The starting design is a 92-residue minibinder that lays its first strand alongside a strand of its target, a Bet v I/Major latex protein domain-containing protein from Caryophyllales.

Target sequence: MAGLKRKLEGEIEIRVAGGDAFHELFQEKPHDIANIHPEFVQGCDLHHGSFGKPGSKICWNYTLDGKVQKGKQVLDVVDEKNKIIKFRMLEGDLMEDYNTFVITYQVIPKGEELSLVTWTFEYEKKHPGVPEPSSLMDELLKLAKEIDDHHHRQDK

Starting binder sequence: MEEELRKLAEKWAKEGNVEEFLEELEKLAEDLNLEEVSIKFDSEGKAKSVILVFLDEDGEEVPVLINADGSIPKEDVERFKRFLEEWQEERR

The two are predicted to dock like this:
């Protein structure tokens, strides 16, 4: 099945203010994510452009399945109105197993109290034996929860 | 073919192994025009459903939703049956 599109989608409900904080972190201050969920994300570095701008390139340091990894990505889409960012993976540990890998999130209002955070992966495996990237999806869903919890613990 | 799909969905529901389900499914669909496989995860990181998207001879999408409980919506089964009949007639 070479050329078959693979898509993983995950979603989680969080509080509205948590969803706003989530988008703000990824767009404006991604360095702070390592302070919120350091077991998963250790940091990020801006390699080109400016944070939160289309065409910018960011390298993430993270831990997945007990292994420290790096991933370099470019921001293909930054949609302020709809709270969407699309990250295209360029290099890194993940790309050892995948020919293409694109990660998109959106924060969607669900009434006045809750927002839905969705994560979508669009990818192509290098070969059929590559496992689905479900552990990364699990960590990204947990990250949204941790950001929401962190935001509501802060008395500012 | 549709009965084989049902058996795979039942196996997934019983065993909970989405990776094995997808592997077997892709073999089952090897001769079909499968364009996309989507996996939807719940908030606990478990696969909740899979959507297969085939393309018919006109390039129209033919979606088939398969839930982790083994269910497939009746309309999706009927749509898939129609797709299979048309696909076989065109591939003779």
């Amino acid at each position: 099945m070479a050329g078959l599109k693979r898509k993983l989608e995950g979603e989680i409900e969080i509080r509205v203010a948590g969803g706003d904080a989530f988008h703000e972190l990824f767009q404006e201050k991604p360095h702070d994510i390592a302070n919120i969920h350091p077991e998963f994300v250790q940091g990020c570095d801006l390699h080109h452009g400016s944070f939160g701008k289309p065409g910018s390139k960011i390298c993430w340091n993270y831990t997945l399945d007990g292994k420290v990894q790096k991933g370099k990505q470019v921001l293909d889409v930054v949609d302020e109105k709809n709270k969407i960012i699309k990250f295209r993976m360029l290099e890194g540990d993940l790309m050892e197993d995948y020919n293409t890998f694109v990660i998109t999130y959106q924060v969607i209002p669900k009434g006045e109290e809750l927002s839905l955070v969705t994560w979508t992966f669009e990818y192509e495996k290098k070969h059929p034996g590559v496992p689905e990237p479900s552990s990364l999806m699990d960590e990204l869903l947990k990250l949204a929860k941790e950001i929401d919890d962190h935001h509501h613990r802060q008395d500012k | 073919m549709e009965e084989e799909l049902r058996k795979l969905a039942e196996k997934w529901a019983k065993e909970g192994n989405v990776e094995e389900f997808l592997e077997e499914l892709e073999k089952l669909a090897e001769d079909l025009n499968l364009e996309e496989v989507s996996i939807k995860f719940d908030s606990e990181g478990k696969a909740k459903s899979v959507i297969l998207v085939f393309l018919d001879e006109d390039g129209e999408e033919v979606p088939v939703l398969i839930n982790a409980d083994g269910s497939i919506p009746k309309e999706d089964v009927e749509r898939f049956k129609r797709f299979l009949e048309e696909w076989q007639e065109e591939r003779r």

Binder residues Glu35, Val37, Ile39 and Phe41 form backbone hydrogen bonds with the target's Lys5, Lys7 and Glu9, joining the two strands as in a β-sheet. At one end of this pairing, binder Val37 rests on target Leu4. At the other, binder Phe41 meets target Leu8 and the helical residues Ser134 and Met137. The binder's second helix also takes part, with Glu19 and Leu22 against target Glu132, and Glu26 in a salt bridge with target Arg6.

All structures and binding effects here are computed estimates that only experiments could confirm. Each variant is built on the running best, initially the starting design, and compared with it.

The first variant carries p.Glu19Phe, in the binder's second helix. Glu19 hydrogen-bonds to the backbone of target Glu132, while lying close to that residue's negative charge. Predicted binding is about the same, so the starting design stays. Phe19 touches target Glu132 and Ser134, but binder Leu22, Ile39 and Phe41 lose contacts with that patch. Relief of charge repulsion may be offset by the lost hydrogen bond and packing.

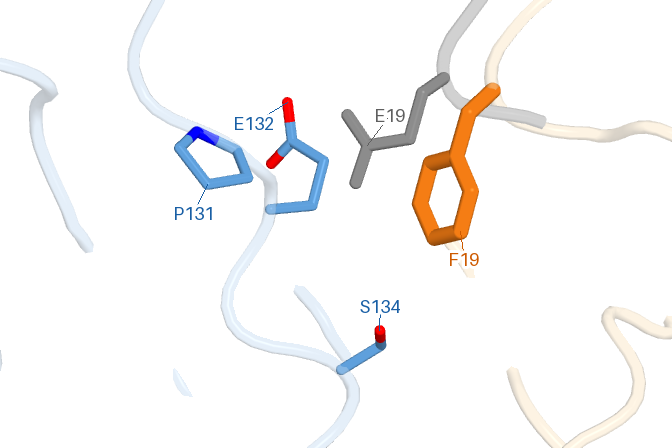
The change p.Glu19Phe, with the old side chain in gray, the new one in orange, and target Pro131, Glu132 and Ser134 in blue. In every panel, a dashed line is a polar contact in that particular model; the text goes by what most predictions agree on, which may be fewer bonds.

The next variant combines p.Ala29Leu in the second helix with p.Val37Ile in the pairing strand. Ala29 only grazes target Met1, while Val37 sits against target Leu4. Together they are predicted to boost binding, and both enter the running best. Leu29 still just brushes Met1, Ile37 reaches target Arg6 as well as Leu4, and binder Lys40 gains a salt bridge to target Glu9. Fuller hydrophobic packing may help, but this variant cannot separate the two changes.

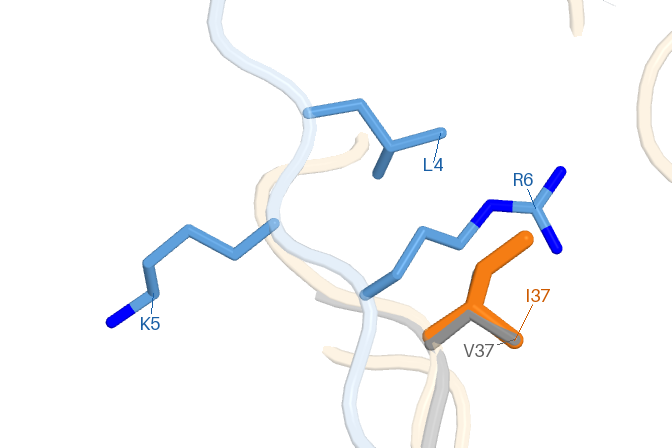
The change p.Val37Ile beside target Leu4, Lys5 and Arg6.

In the binder's third helix, p.Gln88Glu adds a charge at a position with no persistent target contact. It leaves predicted binding essentially unchanged and is not kept. Glu88 likewise finds no steady partner, which probably explains the lack of effect.

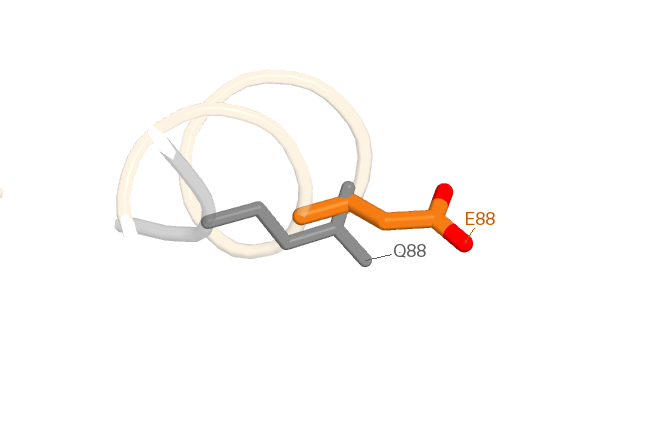
The change p.Gln88Glu, with no target residue near enough to draw.

Back on the strand, p.Glu36Gln comes together with p.Ser38Leu. In the running best, Glu36 forms a salt bridge with target Lys5, and Ser38 touches target Lys7. The pair is predicted to boost binding and is carried forward. Gln36 lies against Lys5 without the salt bridge, and Leu38 lies against Lys7. The contacts offer no clear reason for the gain, although exposed salt bridges often contribute little because water competes for both charges.

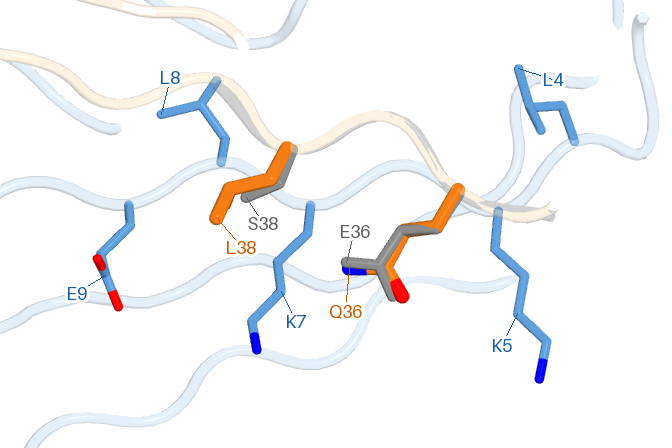
The changes p.Glu36Gln and p.Ser38Leu, near target Lys5 and Lys7.

With p.Gln36His, an imidazole ring replaces the flexible amide resting on target Lys5. This is predicted to diminish binding greatly, and Gln36 stays. The variant cannot be placed reliably on the target, so there are no new contacts to interpret. Perhaps the shorter, stiffer histidine fits poorly beside the lysine.

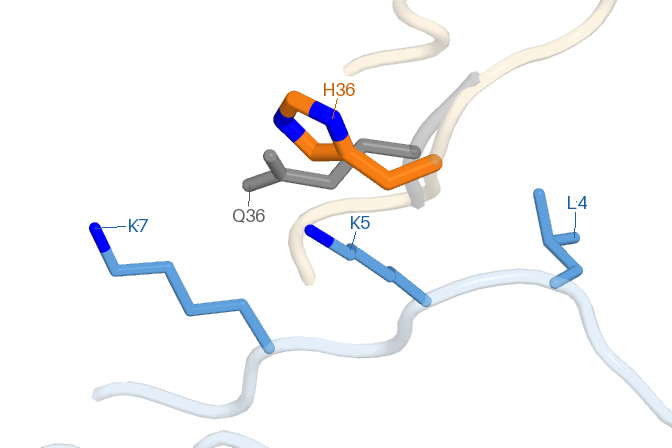
The change p.Gln36His, laid onto the earlier design's pose, with target Leu4, Lys5 and Lys7.

At the same position, p.Gln36Tyr offers target Lys5 a phenol ring in place of the glutamine. The prediction is diminished binding, so the change is dropped. Tyr36 touches both Lys5 and Lys7 of the target, and binder Ile37 picks up target Arg6, but binder Leu34 and Ile37 both lose target Leu4. The ring may win its extra contact at the expense of more useful hydrophobic packing.

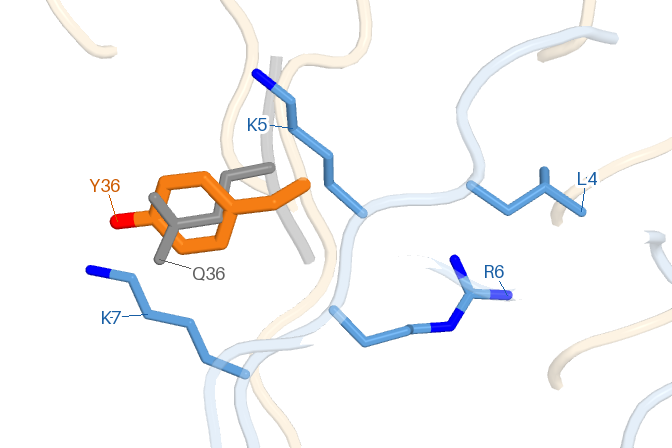
The change p.Gln36Tyr along target Leu4, Lys5, Arg6 and Lys7.

Farther along the strand, p.Lys40Ala trims the side chain that forms a salt bridge with target Glu9. It is predicted to diminish binding sharply, and Lys40 is retained. No dependable bound arrangement emerges. The lysine's charge or its long aliphatic stem may help hold the strands together, and alanine supplies neither.

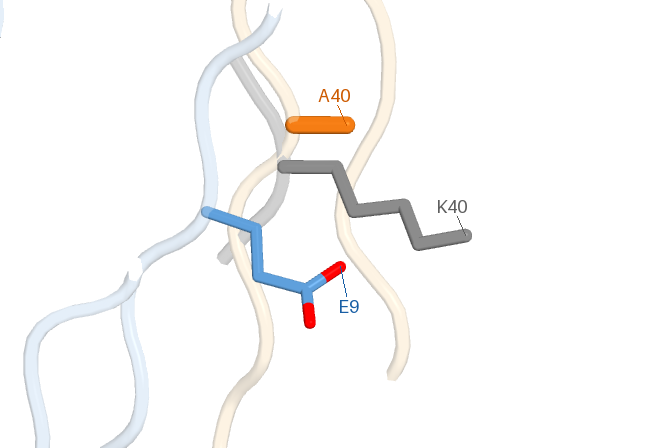
The change p.Lys40Ala opposite target Glu9.

The change p.Leu29Phe enlarges a helix residue that only skims target Met1. Predicted binding is greatly diminished, and the running best keeps Leu29. Phe29 makes no lasting target contact, so the interface does not explain the result. One possibility is that the ring disturbs the binder's own packing.

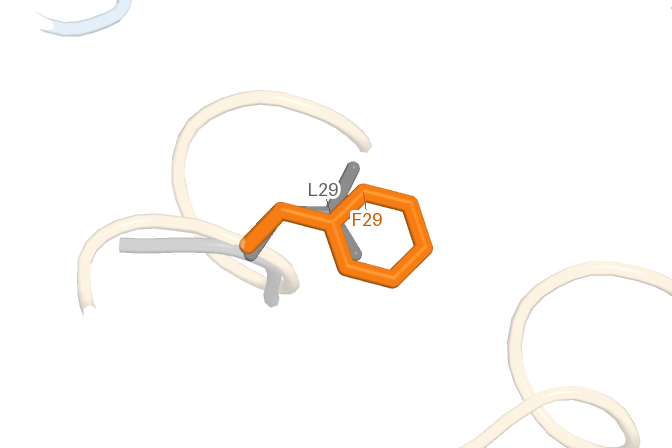
The change p.Leu29Phe, with no target residue close enough to show.

Next, p.Phe41Leu replaces the ring that, in the running best, lies against target Leu8 and Ser134. The change is predicted to boost binding and is adopted. Leu41 keeps Leu8 and the backbone bond to target Glu9, and touches target Met137 instead of Ser134. Elsewhere, binder Glu26 no longer lies near the like charge of target Glu132, though contacts with target Pro131 and Ile12 disappear. A better nonpolar match and less repulsion could both contribute.

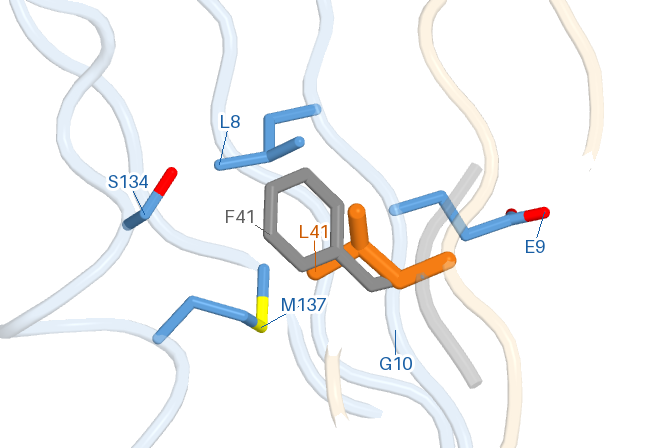
The change p.Phe41Leu among target Leu8, Glu9, Ser134 and Met137.

The reversion p.Ile37Val shortens the side chain resting on target Leu4. Predicted binding holds about level, and Ile37 remains. Valine preserves the Leu4 contact and the backbone bonds to target Lys5 and Lys7, so either β-branched residue seems to serve. This hints that Leu29 mattered more in the earlier pair, although the surrounding sequence has since changed.

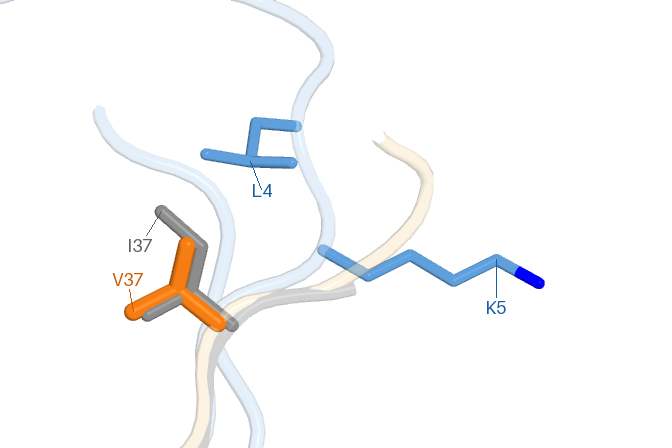
The change p.Ile37Val next to target Leu4 and Lys5.

In p.Leu41Tyr, a hydroxyl-bearing ring replaces the leucine touching target Leu8 and Met137. This is predicted to diminish binding strongly, so Leu41 stays. Yet Tyr41 keeps those contacts and hydrogen-bonds to target Ser134, while binder Leu38 and Ser43 reach target Leu8 and Ile12, respectively. The contacts do not account for the loss. The hydroxyl may cost more to strip of water and accommodate than its hydrogen bond repays.

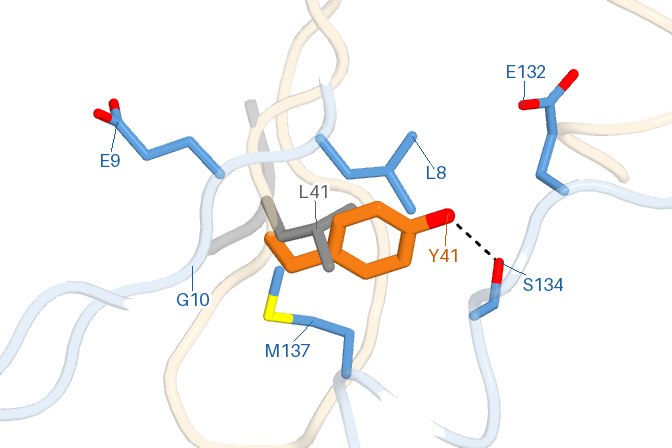
The change p.Leu41Tyr with target Leu8, Glu132, Ser134 and Met137.

Another variant pairs p.Leu29Phe with p.Leu38Met, altering one leucine at the fringe of target Met1 and another against target Lys7. The combination is predicted to diminish binding, and neither change is kept. Phe29 again lacks a stable target contact, Met38 stays on Lys7, and binder Glu26 gains contact with target Leu4. Phe29 is the likelier cause, given its earlier result alone, but the effect of Met38 is not isolated.

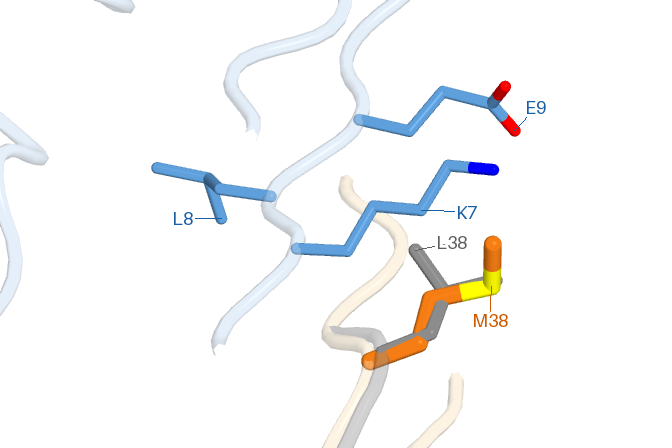
The change p.Leu38Met beside target Lys7, Leu8 and Glu9.

The change p.Leu38Ser returns the leucine lying on target Lys7 to the original serine. A boost in binding is predicted, making this the running best. Ser38 still touches Lys7, binder Lys40 now packs against target Glu9, and binder Leu41 loses target Met137. A small polar residue may suit these charged surroundings better. The result also suggests that Gln36 supplied the gain when positions 36 and 38 changed together.

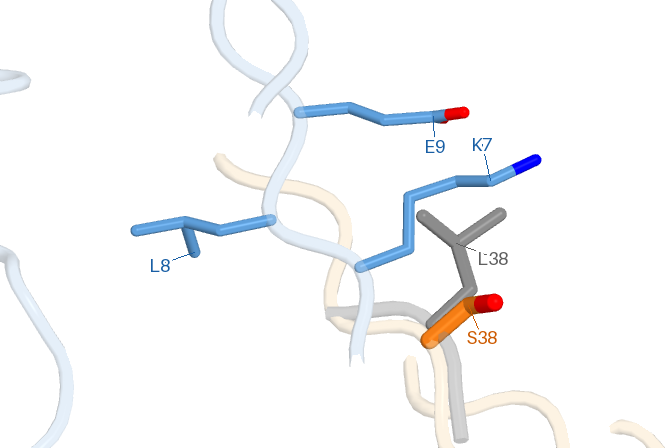
The change p.Leu38Ser facing target Lys7, Leu8 and Glu9.

With p.Ile37Phe, an aromatic ring takes the place of the branched side chain on target Leu4. Binding is predicted to diminish markedly, so Ile37 is kept. Phe37 maintains the Leu4 contact and the backbone pairing, but binder Glu19 loses its hydrogen bond and packing with target Glu132. The bulkier ring may shift the binder's second helix away from that target loop.

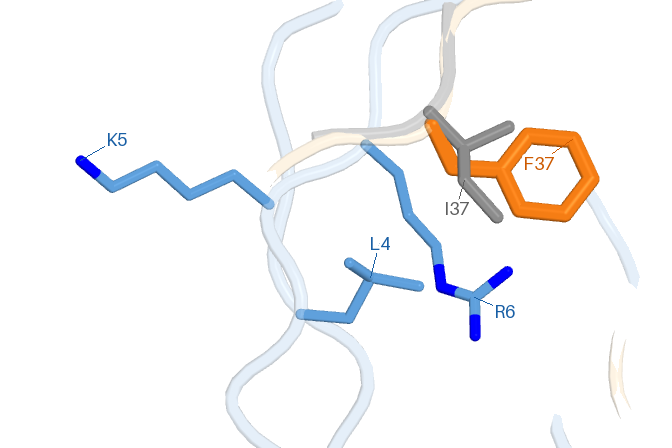
The change p.Ile37Phe near target Leu4, Lys5 and Arg6.

The change p.Ser38Lys puts a long, positive side chain where serine touches target Lys7. It is predicted to diminish binding severely, and Ser38 remains. Lys38 lies against Lys7, bringing like charges together, and binder Glu35 loses its backbone bond to target Lys5, although binder Leu41 regains target Met137. Repulsion plausibly loosens the end of the strand pairing.

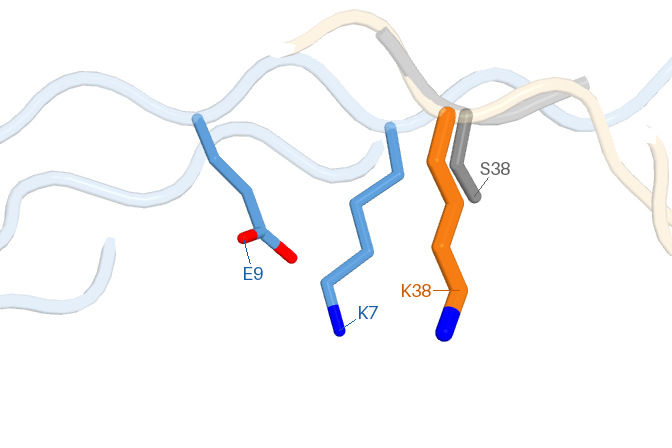
The change p.Ser38Lys with target Lys7 and Glu9.

In p.Leu41Trp, an indole replaces the leucine that now rests on target Leu8 and Glu9. This variant is predicted to boost binding and becomes the running best. Trp41 keeps the backbone bond to Glu9, spans target Leu8, Ser134 and Met137, and hydrogen-bonds to target Asp138. Binder Glu19 and Ser43 also regain target Pro131 and Ile12, respectively. Tyrosine covered similar ground, so the advantage probably lies in the indole's shape and an NH group placed to meet the aspartate.

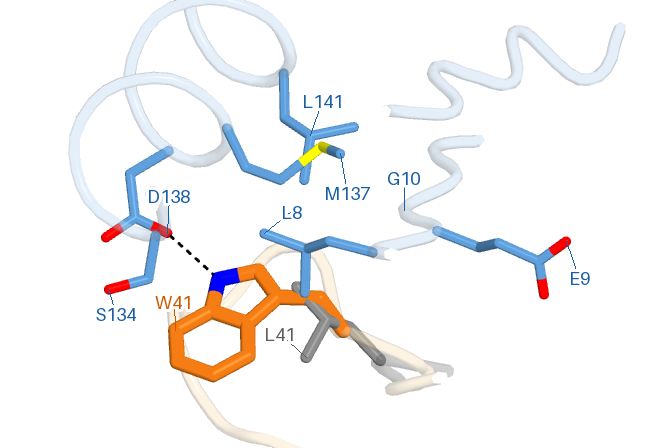
The change p.Leu41Trp among target Leu8, Ser134, Met137, Asp138 and Leu141.

This last variant is the best overall. It carries p.Ala29Leu, p.Glu36Gln, p.Val37Ile and p.Phe41Trp, which together are predicted to boost binding greatly over the start, and its interface is modelled with confidence.

Final binder sequence: MEEELRKLAEKWAKEGNVEEFLEELEKLLEDLNLEQISIKWDSEGKAKSVILVFLDEDGEEVPVLINADGSIPKEDVERFKRFLEEWQEERR

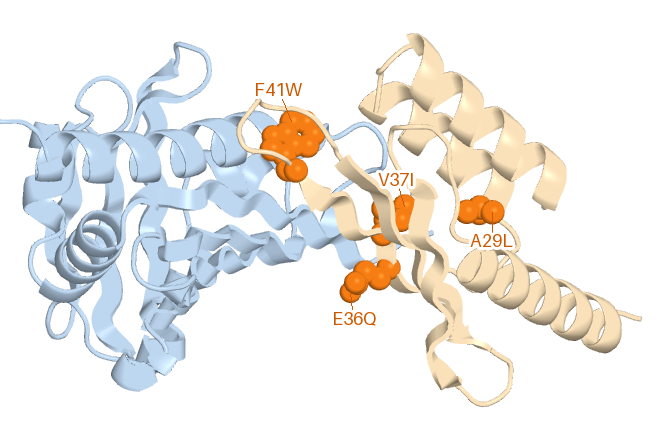
The whole final complex, with the target in pale blue, the binder in pale orange, and side chains that differ from the start as orange spheres.

For this target, the predictions favor a binder strand, here positions 35 to 41, whose backbone pairs with target Lys5, Lys7 and Glu9. Its hydrophobic side wants isoleucine or valine at 37 against target Leu4, keeps Ile39 against target Leu8, and does best with tryptophan at 41, reaching the target helix and its Asp138. On the strand's other side, the favored residues are glutamine at 36, a small polar serine at 38, and lysine at 40 beside target Glu9. The binder's second helix adds support through Glu19 and Leu22 on target Glu132 and Glu26 on target Arg6, with leucine retained at 29.

The predictions argue against histidine or tyrosine at binder position 36, phenylalanine at 29 or 37, a positive charge at 38, trimming Lys40 to alanine, and tyrosine at 41. Across these positions, matching shape and charge appears to matter more than simply adding contacts.